A Loop-Rich Antibody Surface Against Uracil-DNA Glycosylase

The target was uracil-DNA glycosylase from Bacillaceae, an enzyme family that removes uracil from DNA; the chain studied may be one domain of it. The binder was an antibody Fv, with a heavy chain (H:) and a light chain (L:). Residues without a prefix belong to the target, and numbering runs sequentially along each chain.

Target sequence: MISNKYQVCATCIHFQSTRTDQRMTYRCKRLGFETKPDYSFDCWTPTDTVIKLMKKRGDLPNDERT

Starting binder: VH: QVQLVQSGAEVKKPGSSVKVSCKASGGSISNHPVSWVRQAPGQGLEWMGWILPIVGMTNYAQKFQGRVIITADESSNTAYMELNSLKSEDTAVYYCAKSHSERYRYRPPDPASYLDIWGQGTMVTVSS VL: DIVLTQTPLSLPVSLGDQASISCRSSQSAVKSNSKNSFHWYLQKPGQSPKLLIYKVSNRFSGVPDRFSGSGSGTDFTLKISRVEAEDLGVYFCSQDDSSDSFTFGAGTKLELK

In silico complex, binder last:
């Protein structure tokens, strides 16, 4: 589990955004419920794009402990 | 505690643009949406949009779509709002405000968004 | 679009009075929001707005217990049991939707008689 500033639904592989009419709806595909981009859950799994961003910014935790 | 400090007042001509900054201290805004809300003299509050700084995700109110650009510089812990094609009706105090972000183990019973910390406001006057 | 109607728009009081402010959400202009997405903000004179009550009835940190929020459906109420001088200002109700768009009521000015 990574507890950090990136740990939000918007950076999660399960995050799904859908435009319906003039409204955005945000869902978690894993848990099957409506969420928000900034909510944080223990099950969080970052996308590959987010992992690359973390590495580029020097924010990826040292993996010697994993 | 997080504090939001905004740039100073501006006087602008119609047709020009303004860019207001909102710098956070005492905590990171990277994983919290930052909204911009304006208040015309003697009037109520009008939400313009938000940004989630960590990834630059934005959502704009339809009234401002195409005229407002909200950005963030995560390294300086600062959000920005740029409003283009200014009109006299854009004369207002512009506030930035941070959303509360919640940490859950499981699905929240009633998800909601609310603005827990506000900047001091920036007066933008648009006049000939 | 959500329309929030606050009543009254002006509420003159004496210190120590009980005060009550109502907020109604338009069902015809609002995607139905059964999620308790109503909040209250106070803007004291010369200051920025500050969060007072979130999610209908929860007092934000540092808010005295003389403030209480209640309501359900489309009708929500803010009550102040005994008004103090520091409570004067403009109260805004607010609603958010699924896309985190925000709507504010027109405000209720709490002022001395």
């Amino acid at each position: 589990m990574i507890s950090n500033k990136y740990q939000v639904c918007a950076t999660c592989i399960h995050f799904q955004s859908t435009r319906t009419d003039q409204r955005m709806t945000y869902r978690c595909k894993r848990l099957g419920f409506e969420t928000k981009p900034d909510y944080s859950f223990d099950c969080w799994t970052p996308t590959d794009t987010v992992i690359k961003l973390m590495k580029k910014r020097g924010d990826l935790p040292n993996d010697e402990r994993t | 505690q997080v504090q939001l400090v905004q740039s100073g007042a501006e006087v602008k001509k119609p047709g020009s643009s303004v860019k207001v900054s909102c710098k956070a201290s005492g905590g990171s805004i990277s994983n919290h949406p930052v909204s911009w809300v304006r208040q015309a003299p003697g009037q109520g509050l009008e939400w313009m949009g938000w940004i989630l700084p960590i990834v630059g995700m934005t959502n704009y109110a339809q009234k401002f779509q195409g005229r407002v650009i909200i950005t963030a510089d995560e390294s300086s812990n600062t959000a920005y709002m740029e409003l283009n094609s200014l009109k006299s009706e854009d004369t207002a105090v512009y506030y930035c405000a941070k959303s509360h972000s919640e940490r859950y183990r499981y699905r929240p019973p009633d998800p909601a968004s609310y603005l827990d910390i506000w900047g001091q406001g920036t007066m933008v006057t648009v006049s000939s | 679009d959500i329309v929030l109607t606050q009543t009254p728009l002006s509420l003159p009081v004496s210190l120590g009075d009980q005060a009550s402010i109502s907020c109604r959400s338009s069902q015809s202009a609002v995607k139905s929001n059964s999620k308790n997405s109503f909040h209250w903000y106070l803007q004291k004179p010369g200051q920025s707005p500050k969060l007072l009550i979130y999610k209908v009835s929860n007092r934000f940190s540092g808010v005295p217990d003389r403030f209480s929020g209640s309501g359900s459906g489309t009708d929500f109420t803010l009550k102040i049991s005994r008004v103090e001088a520091e409570d004067l200002g403009v109260y805004f109700c607010s609603q958010d939707d699924s896309s985190d768009s925000f709507t504010f009521g027109a405000g209720t000015k709490l002022e001395l008689k």

Every structure and every verdict below is a computed opinion of the interface, not a laboratory measurement.

In its modelled pose, the starting design leaned mostly on its heavy chain. The long third loop, CDR-H3, lay along target residues Phe33 to Asp42. There H:Glu102 and H:Tyr104 paired backbone to backbone with Ser40, H:Tyr104 packed on Tyr39 and Phe41, and H:Arg103 and H:Arg105 formed salt bridges with Asp42. The first two heavy loops covered Lys5, Tyr6, Phe15, Tyr26 and Pro37. The light chain contributed mainly CDR-L3, whose acidic residues L:Asp96 and L:Asp100 met Lys36 and whose serines L:Ser98 and L:Ser99 reached Met24. This design was the first baseline.

The first mutant carried the swap H:Tyr106 to Glu in CDR-H3. The tyrosine had no steady contact with the target. In the prediction the mutant came out level with the baseline, which was kept. The glutamate only grazed Phe33 and Phe41. With so little contact before or after, there was probably little to win or lose here, and a charged group has little to offer two aromatic rings.

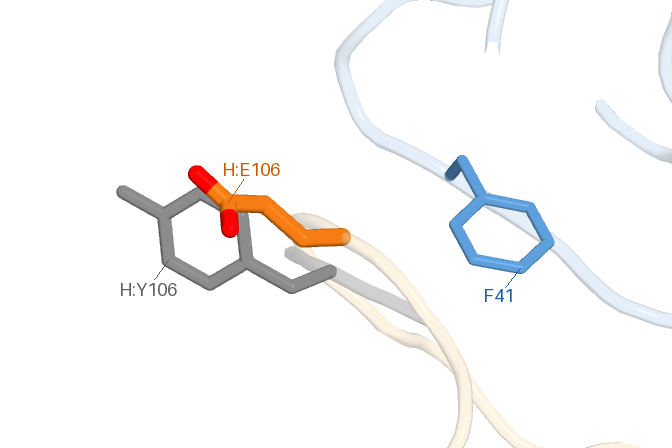
The swap H:Tyr106 to Glu, with the old side chain gray, the new one orange and target residue Phe41 blue. The close-ups each come from a single predicted structure, whose polar contacts are dashed; the description keeps to bonds found in a majority of the models.

Further along CDR-H3, H:Pro111 packed on Lys36. The swap was H:Pro111 to Leu. This mutant came out ahead in the prediction and became the new baseline. The leucine packed on Glu34, Thr35, Lys36 and Tyr39, a wider patch than the proline had covered. H:Leu52 also gained packing on Asp38, while H:Glu74 lost its salt bridge with Lys5. The likely reason is that leucine's longer nonpolar side chain buried more of this surface.

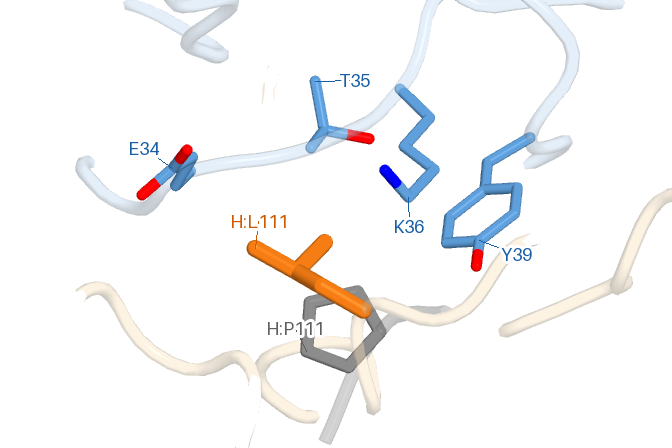
The swap H:Pro111 to Leu beside target residues Glu34, Thr35, Lys36 and Tyr39.

H:Glu102, also in CDR-H3, packed on Tyr39 and shared a backbone-to-backbone hydrogen bond with Ser40. It was changed by the swap H:Glu102 to Val. Behind the baseline in the prediction, the mutant was set aside. The valine made only slight contact with Tyr39 and Ser40, and the backbone pairing was gone. Packing of H:Ser101 on Asp38 and the hydrogen bond from L:Ser99 to the Met24 backbone were lost too, although H:Leu111 gained a backbone hydrogen bond to Lys36. Loss of the pairing with Ser40 probably weighed most.

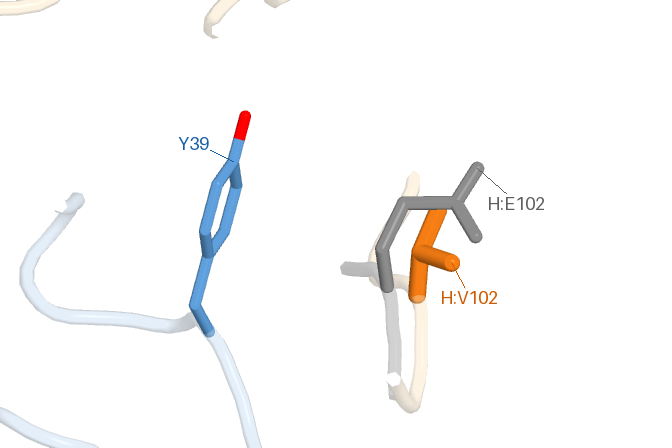
The swap H:Glu102 to Val beside target residue Tyr39.

H:Pro109 sat against Phe33, Thr35, Tyr39 and Phe41, a largely aromatic patch. The swap here was H:Pro109 to Glu. The prediction placed this mutant behind, so the baseline stood. The glutamate had no steady contact with the target. H:Trp50 gained packing on Pro37 and H:Gln62 a hydrogen bond to Gln22, but H:Leu52 and H:Ser101 lost their packing on Asp38, and H:Glu102 its packing on Tyr39. A charged side chain is a poor replacement for a nonpolar one against aromatic rings, which may explain the result.

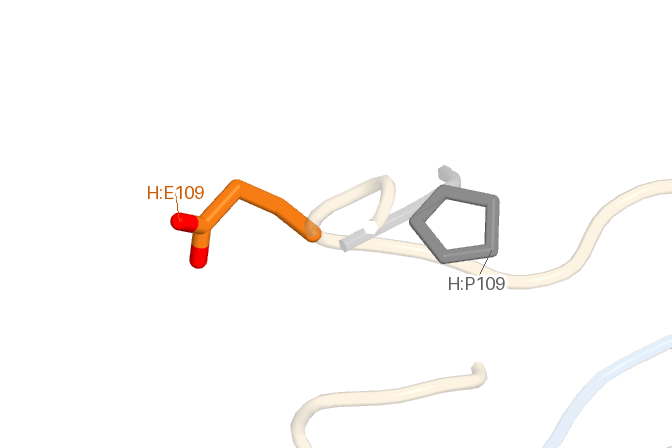
The swap H:Pro109 to Glu, the old binder laid onto the new pose, with no target residue close enough to be drawn.

On the light chain, L:Ser99 in CDR-L3 packed on Met24 and its side chain hydrogen-bonded to that residue's backbone. The swap was L:Ser99 to Gly. The mutant came out behind in the prediction and was not carried forward. The glycine merely brushed Lys36. L:Ser98 also lost its hydrogen bond to the Met24 backbone, and new hydrogen bonds elsewhere, including one from L:Asn33 to Glu34, did not make up the difference. Glycine has no side chain with which to replace either of serine's contacts, the probable cause.

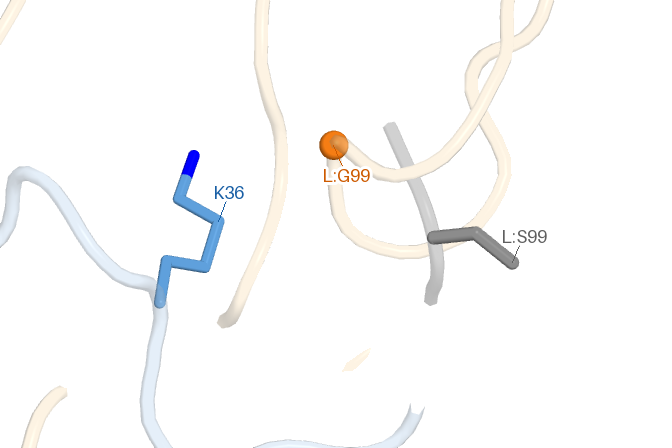
The swap L:Ser99 to Gly, the old binder laid onto the new pose, with target residue Lys36.

H:Tyr104, near the middle of CDR-H3, packed on Tyr39 and Phe41 and made backbone-to-backbone hydrogen bonds with Ser40 and Asp42. The swap was H:Tyr104 to Ile. Once more the baseline was retained, the mutant coming out behind in the prediction. The isoleucine still packed on Tyr39 and Phe41 and kept the pairing with Ser40, but not that with Asp42. Nearby, H:Glu102 lost its own contacts with Tyr39 and Ser40, and H:Pro108 its packing on Phe33. Isoleucine is greasy but not aromatic, so it was probably a weaker partner for the two rings.

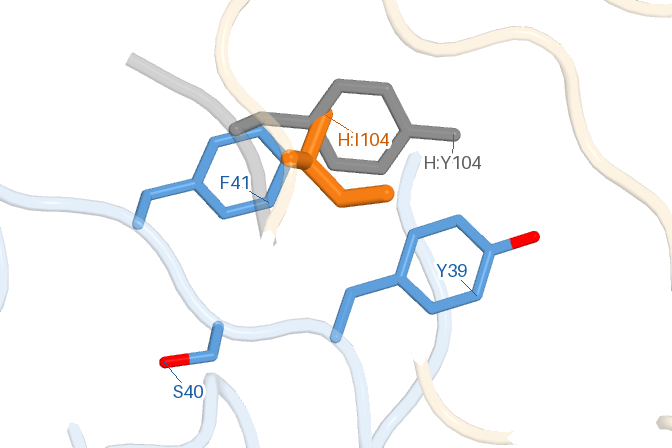
The swap H:Tyr104 to Ile beside target residues Tyr39, Ser40 and Phe41.

L:Ser99 was then altered differently, by the swap L:Ser99 to Ala. The serine's contacts were as before: packing on Met24 and a side-chain hydrogen bond to its backbone. This mutant, too, came out behind in the prediction, and the baseline did not change. The alanine kept the packing but lost the hydrogen bond. Since alanine differs from serine only by the missing hydroxyl, that group was probably what mattered, which also fits the glycine result.

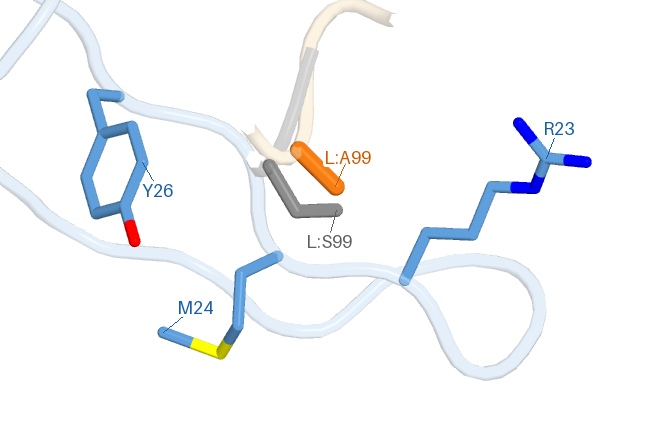
The swap L:Ser99 to Ala beside target residues Arg23, Met24 and Tyr26.

L:Ser32 in CDR-L1 lay at the edge of the interface, lightly touching Glu34. The swap was L:Ser32 to Ala. In the prediction it came out behind, and the baseline remained in place. The alanine made a similarly light contact, now with Arg23. The new side chain is nonpolar and lies between charged neighbors, but contacts this faint do not really explain the drop.

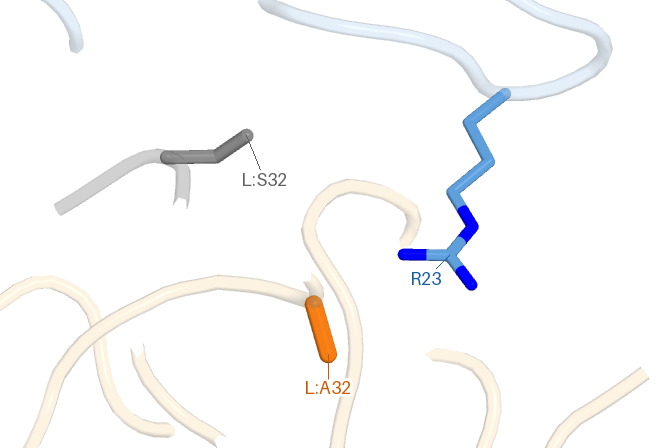
The swap L:Ser32 to Ala, the old binder laid onto the new pose, with target residue Arg23.

L:Asp100 in CDR-L3 packed on Lys36 and formed a salt bridge with it, but also sat close to the like-charged Asp38. The swap was L:Asp100 to Arg. The mutant fell behind the baseline in the prediction and was dropped. The arginine packed on Arg23 and Met24, hydrogen-bonded to the Met24 backbone and formed a salt bridge with Glu34. However, L:Ser98 and L:Ser99 both lost their hydrogen bonds to the Met24 backbone. The new positive charge also lay close to Arg23, a likely source of repulsion.

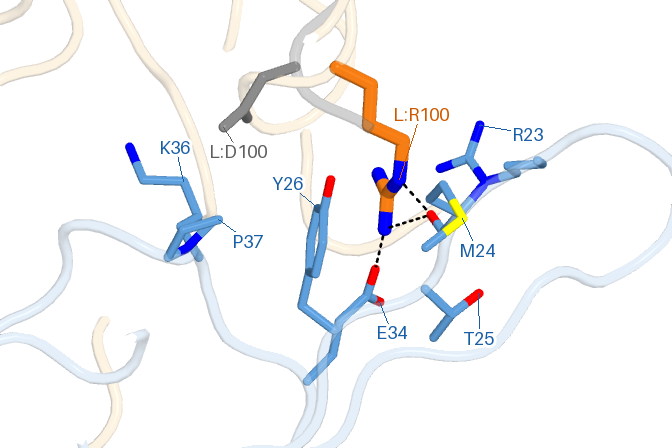
The swap L:Asp100 to Arg among target residues including Arg23, Met24, Glu34 and Lys36.

In CDR-H1, H:Ser30 packed on Lys5. It was replaced by the swap H:Ser30 to Arg. The mutant came out far behind in the prediction, leaving the baseline untouched. The model could not place the binder with confidence, so there were no new contacts to read. One plausible reason is that arginine brought a positive charge up to the positively charged Lys5.

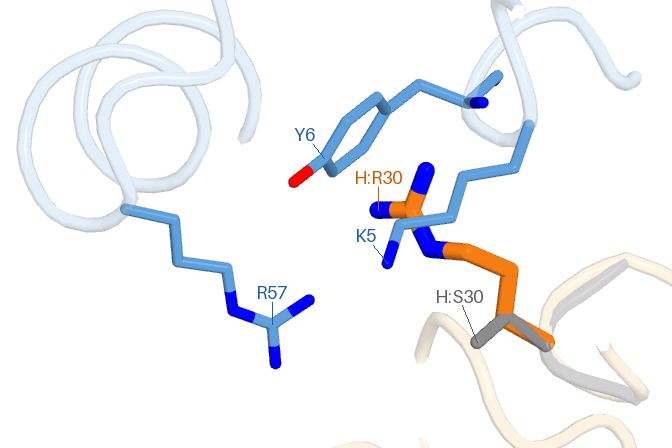
The swap H:Ser30 to Arg, the mutant laid onto the earlier pose, with target residues Lys5, Tyr6 and Arg57.

H:Asp110 lay in CDR-H3 between two residues already described, H:Pro109 and H:Leu111, and itself made only slight contact with Tyr39. The swap was H:Asp110 to Ser. It came out far behind in the prediction, and the baseline held. Again no reliable placement emerged. So faint a contact with the target cannot account for so large a fall, and the cause stays open.

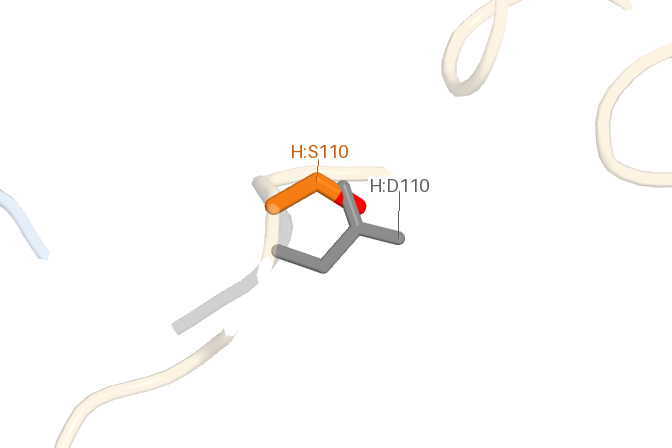
The swap H:Asp110 to Ser, with no target residue close enough to be drawn.

L:Asp100, with its salt bridge to Lys36 and its uneasy closeness to Asp38, was changed again, now by the swap L:Asp100 to Ser. This mutant came out ahead in the prediction and was taken as the new baseline. The serine hydrogen-bonded to Lys36 in place of the salt bridge, while L:Ser99 lost its packing on Met24. Removing a negative charge from beside Asp38 may have been worth more than the salt bridge. Unlike arginine, serine did this without setting a positive charge near Arg23.

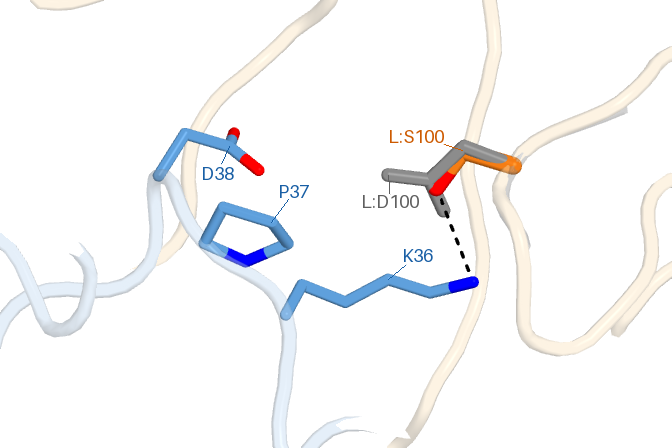
The swap L:Asp100 to Ser beside target residues Lys36, Pro37 and Asp38.

H:Pro109 now packed on Phe33, Glu34, Thr35, Tyr39 and Phe41. The swap was H:Pro109 to Leu. The prediction had the mutant behind, and the baseline was kept. Despite being nonpolar, the leucine found no steady contact with the target. H:Arg103 gained a salt bridge with Asp42, H:Arg107 packed on Phe33 and H:Pro108 on Tyr39, without restoring the balance. Charge therefore cannot be the whole story at this position; proline's rigid ring may help hold the loop in place.

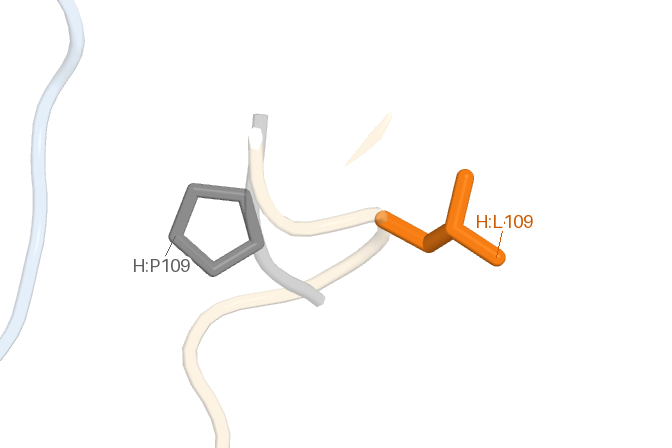
The swap H:Pro109 to Leu, the old binder laid onto the new pose, with no target residue close enough to be drawn.

H:Ile54 in CDR-H2 packed on Tyr6 and Thr11. The swap was H:Ile54 to Val. Mutant and baseline came out about even in the prediction, and the baseline stayed. The valine kept Tyr6 but lost Thr11, while H:Met57 gained packing on Tyr26 and H:Glu74 a salt bridge with Lys5. Valine is only slightly smaller and equally nonpolar, which fits the small effect.

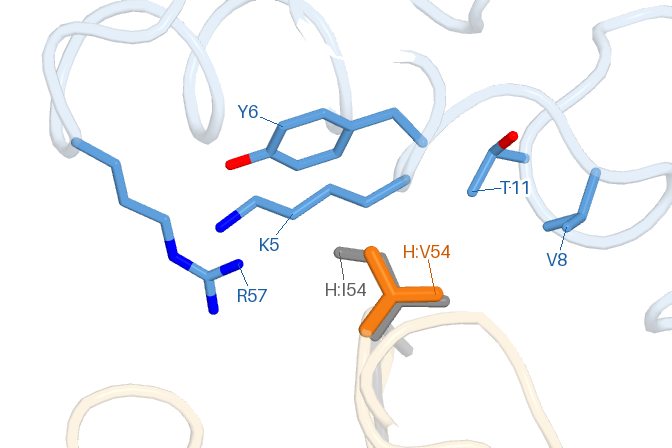
The swap H:Ile54 to Val among target residues Lys5, Tyr6, Val8, Thr11 and Arg57.

Its neighbor H:Val55 lightly touched Ala10 and Thr11. The swap was H:Val55 to Tyr. The mutant came out far behind in the prediction, so the baseline was unchanged. No trustworthy pose was produced. Tyrosine is much bulkier than valine, and there may have been no room for it against the target.

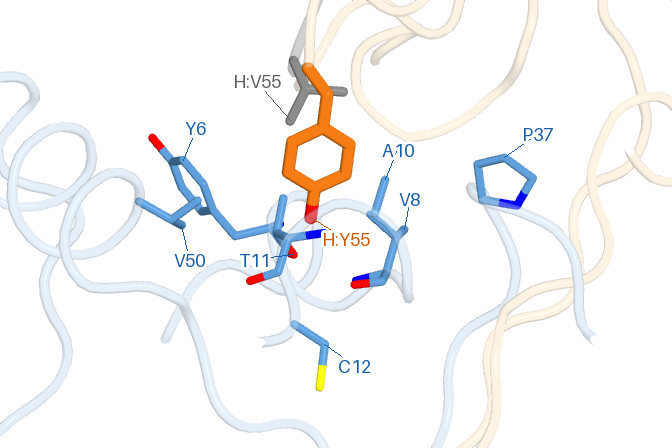
The swap H:Val55 to Tyr, the mutant laid onto the earlier pose, among target residues including Tyr6, Ala10, Thr11 and Pro37.

The same valine, with the same light contacts, was also changed by the swap H:Val55 to Ile. Here the mutant came out ahead in the prediction and replaced the baseline. The isoleucine packed on Ala10. H:Ile54 gained packing on Lys5 and a backbone hydrogen bond to Arg57, and H:Met57 packed on Tyr26, whereas H:Leu52 lost Asp38 and H:Glu74 its salt bridge with Arg57. A modest increase in nonpolar size probably filled space that tyrosine would have overfilled.

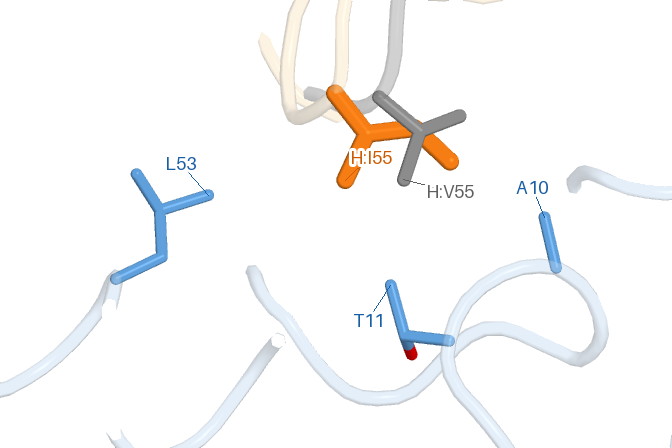
The swap H:Val55 to Ile beside target residues Ala10, Thr11 and Leu53.

The overall best design was this mutant, carrying H:Pro111 to Leu, L:Asp100 to Ser and H:Val55 to Ile. It came out far ahead of the starting design in the prediction, with a confidently modelled interface.

Final binder: VH: QVQLVQSGAEVKKPGSSVKVSCKASGGSISNHPVSWVRQAPGQGLEWMGWILPIIGMTNYAQKFQGRVIITADESSNTAYMELNSLKSEDTAVYYCAKSHSERYRYRPPDLASYLDIWGQGTMVTVSS VL: DIVLTQTPLSLPVSLGDQASISCRSSQSAVKSNSKNSFHWYLQKPGQSPKLLIYKVSNRFSGVPDRFSGSGSGTDFTLKISRVEAEDLGVYFCSQDDSSSSFTFGAGTKLELK

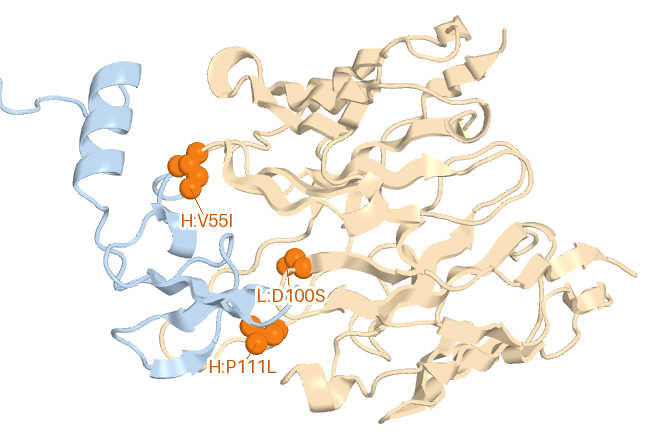
The whole final complex, target pale blue and binder pale orange, with the side chains that differ from the start as orange spheres.

What this target wants from a binder, as far as the predictions favor anything, is a CDR-H3 that follows the stretch from Phe33 to Asp42. They favor an aromatic residue at H:104 against Tyr39 and Phe41, proline at H:109, and glutamate at H:102, where backbone pairing with Ser40 seems to matter more than the side chain. Leucine suits H:111, where it spreads over Glu34, Thr35 and Lys36. H:Asp110 is best left alone, though the reason is unclear. In CDR-H2, position 55 favors a nonpolar side chain of moderate size against Ala10, and position 54 accepts isoleucine or valine. On the light chain, serine at L:99 supplies a hydrogen bond to the Met24 backbone, and a small, uncharged, polar residue at L:100 suits the place between Lys36 and Asp38. The predictions also favor keeping serine at L:32, for reasons the contacts leave unclear. What to avoid is added positive charge near Lys5 or Arg23, negative charge crowding Asp38, glutamate against the aromatic patch at H:109, and a bulky ring at H:55. H:106 made little difference when changed to glutamate.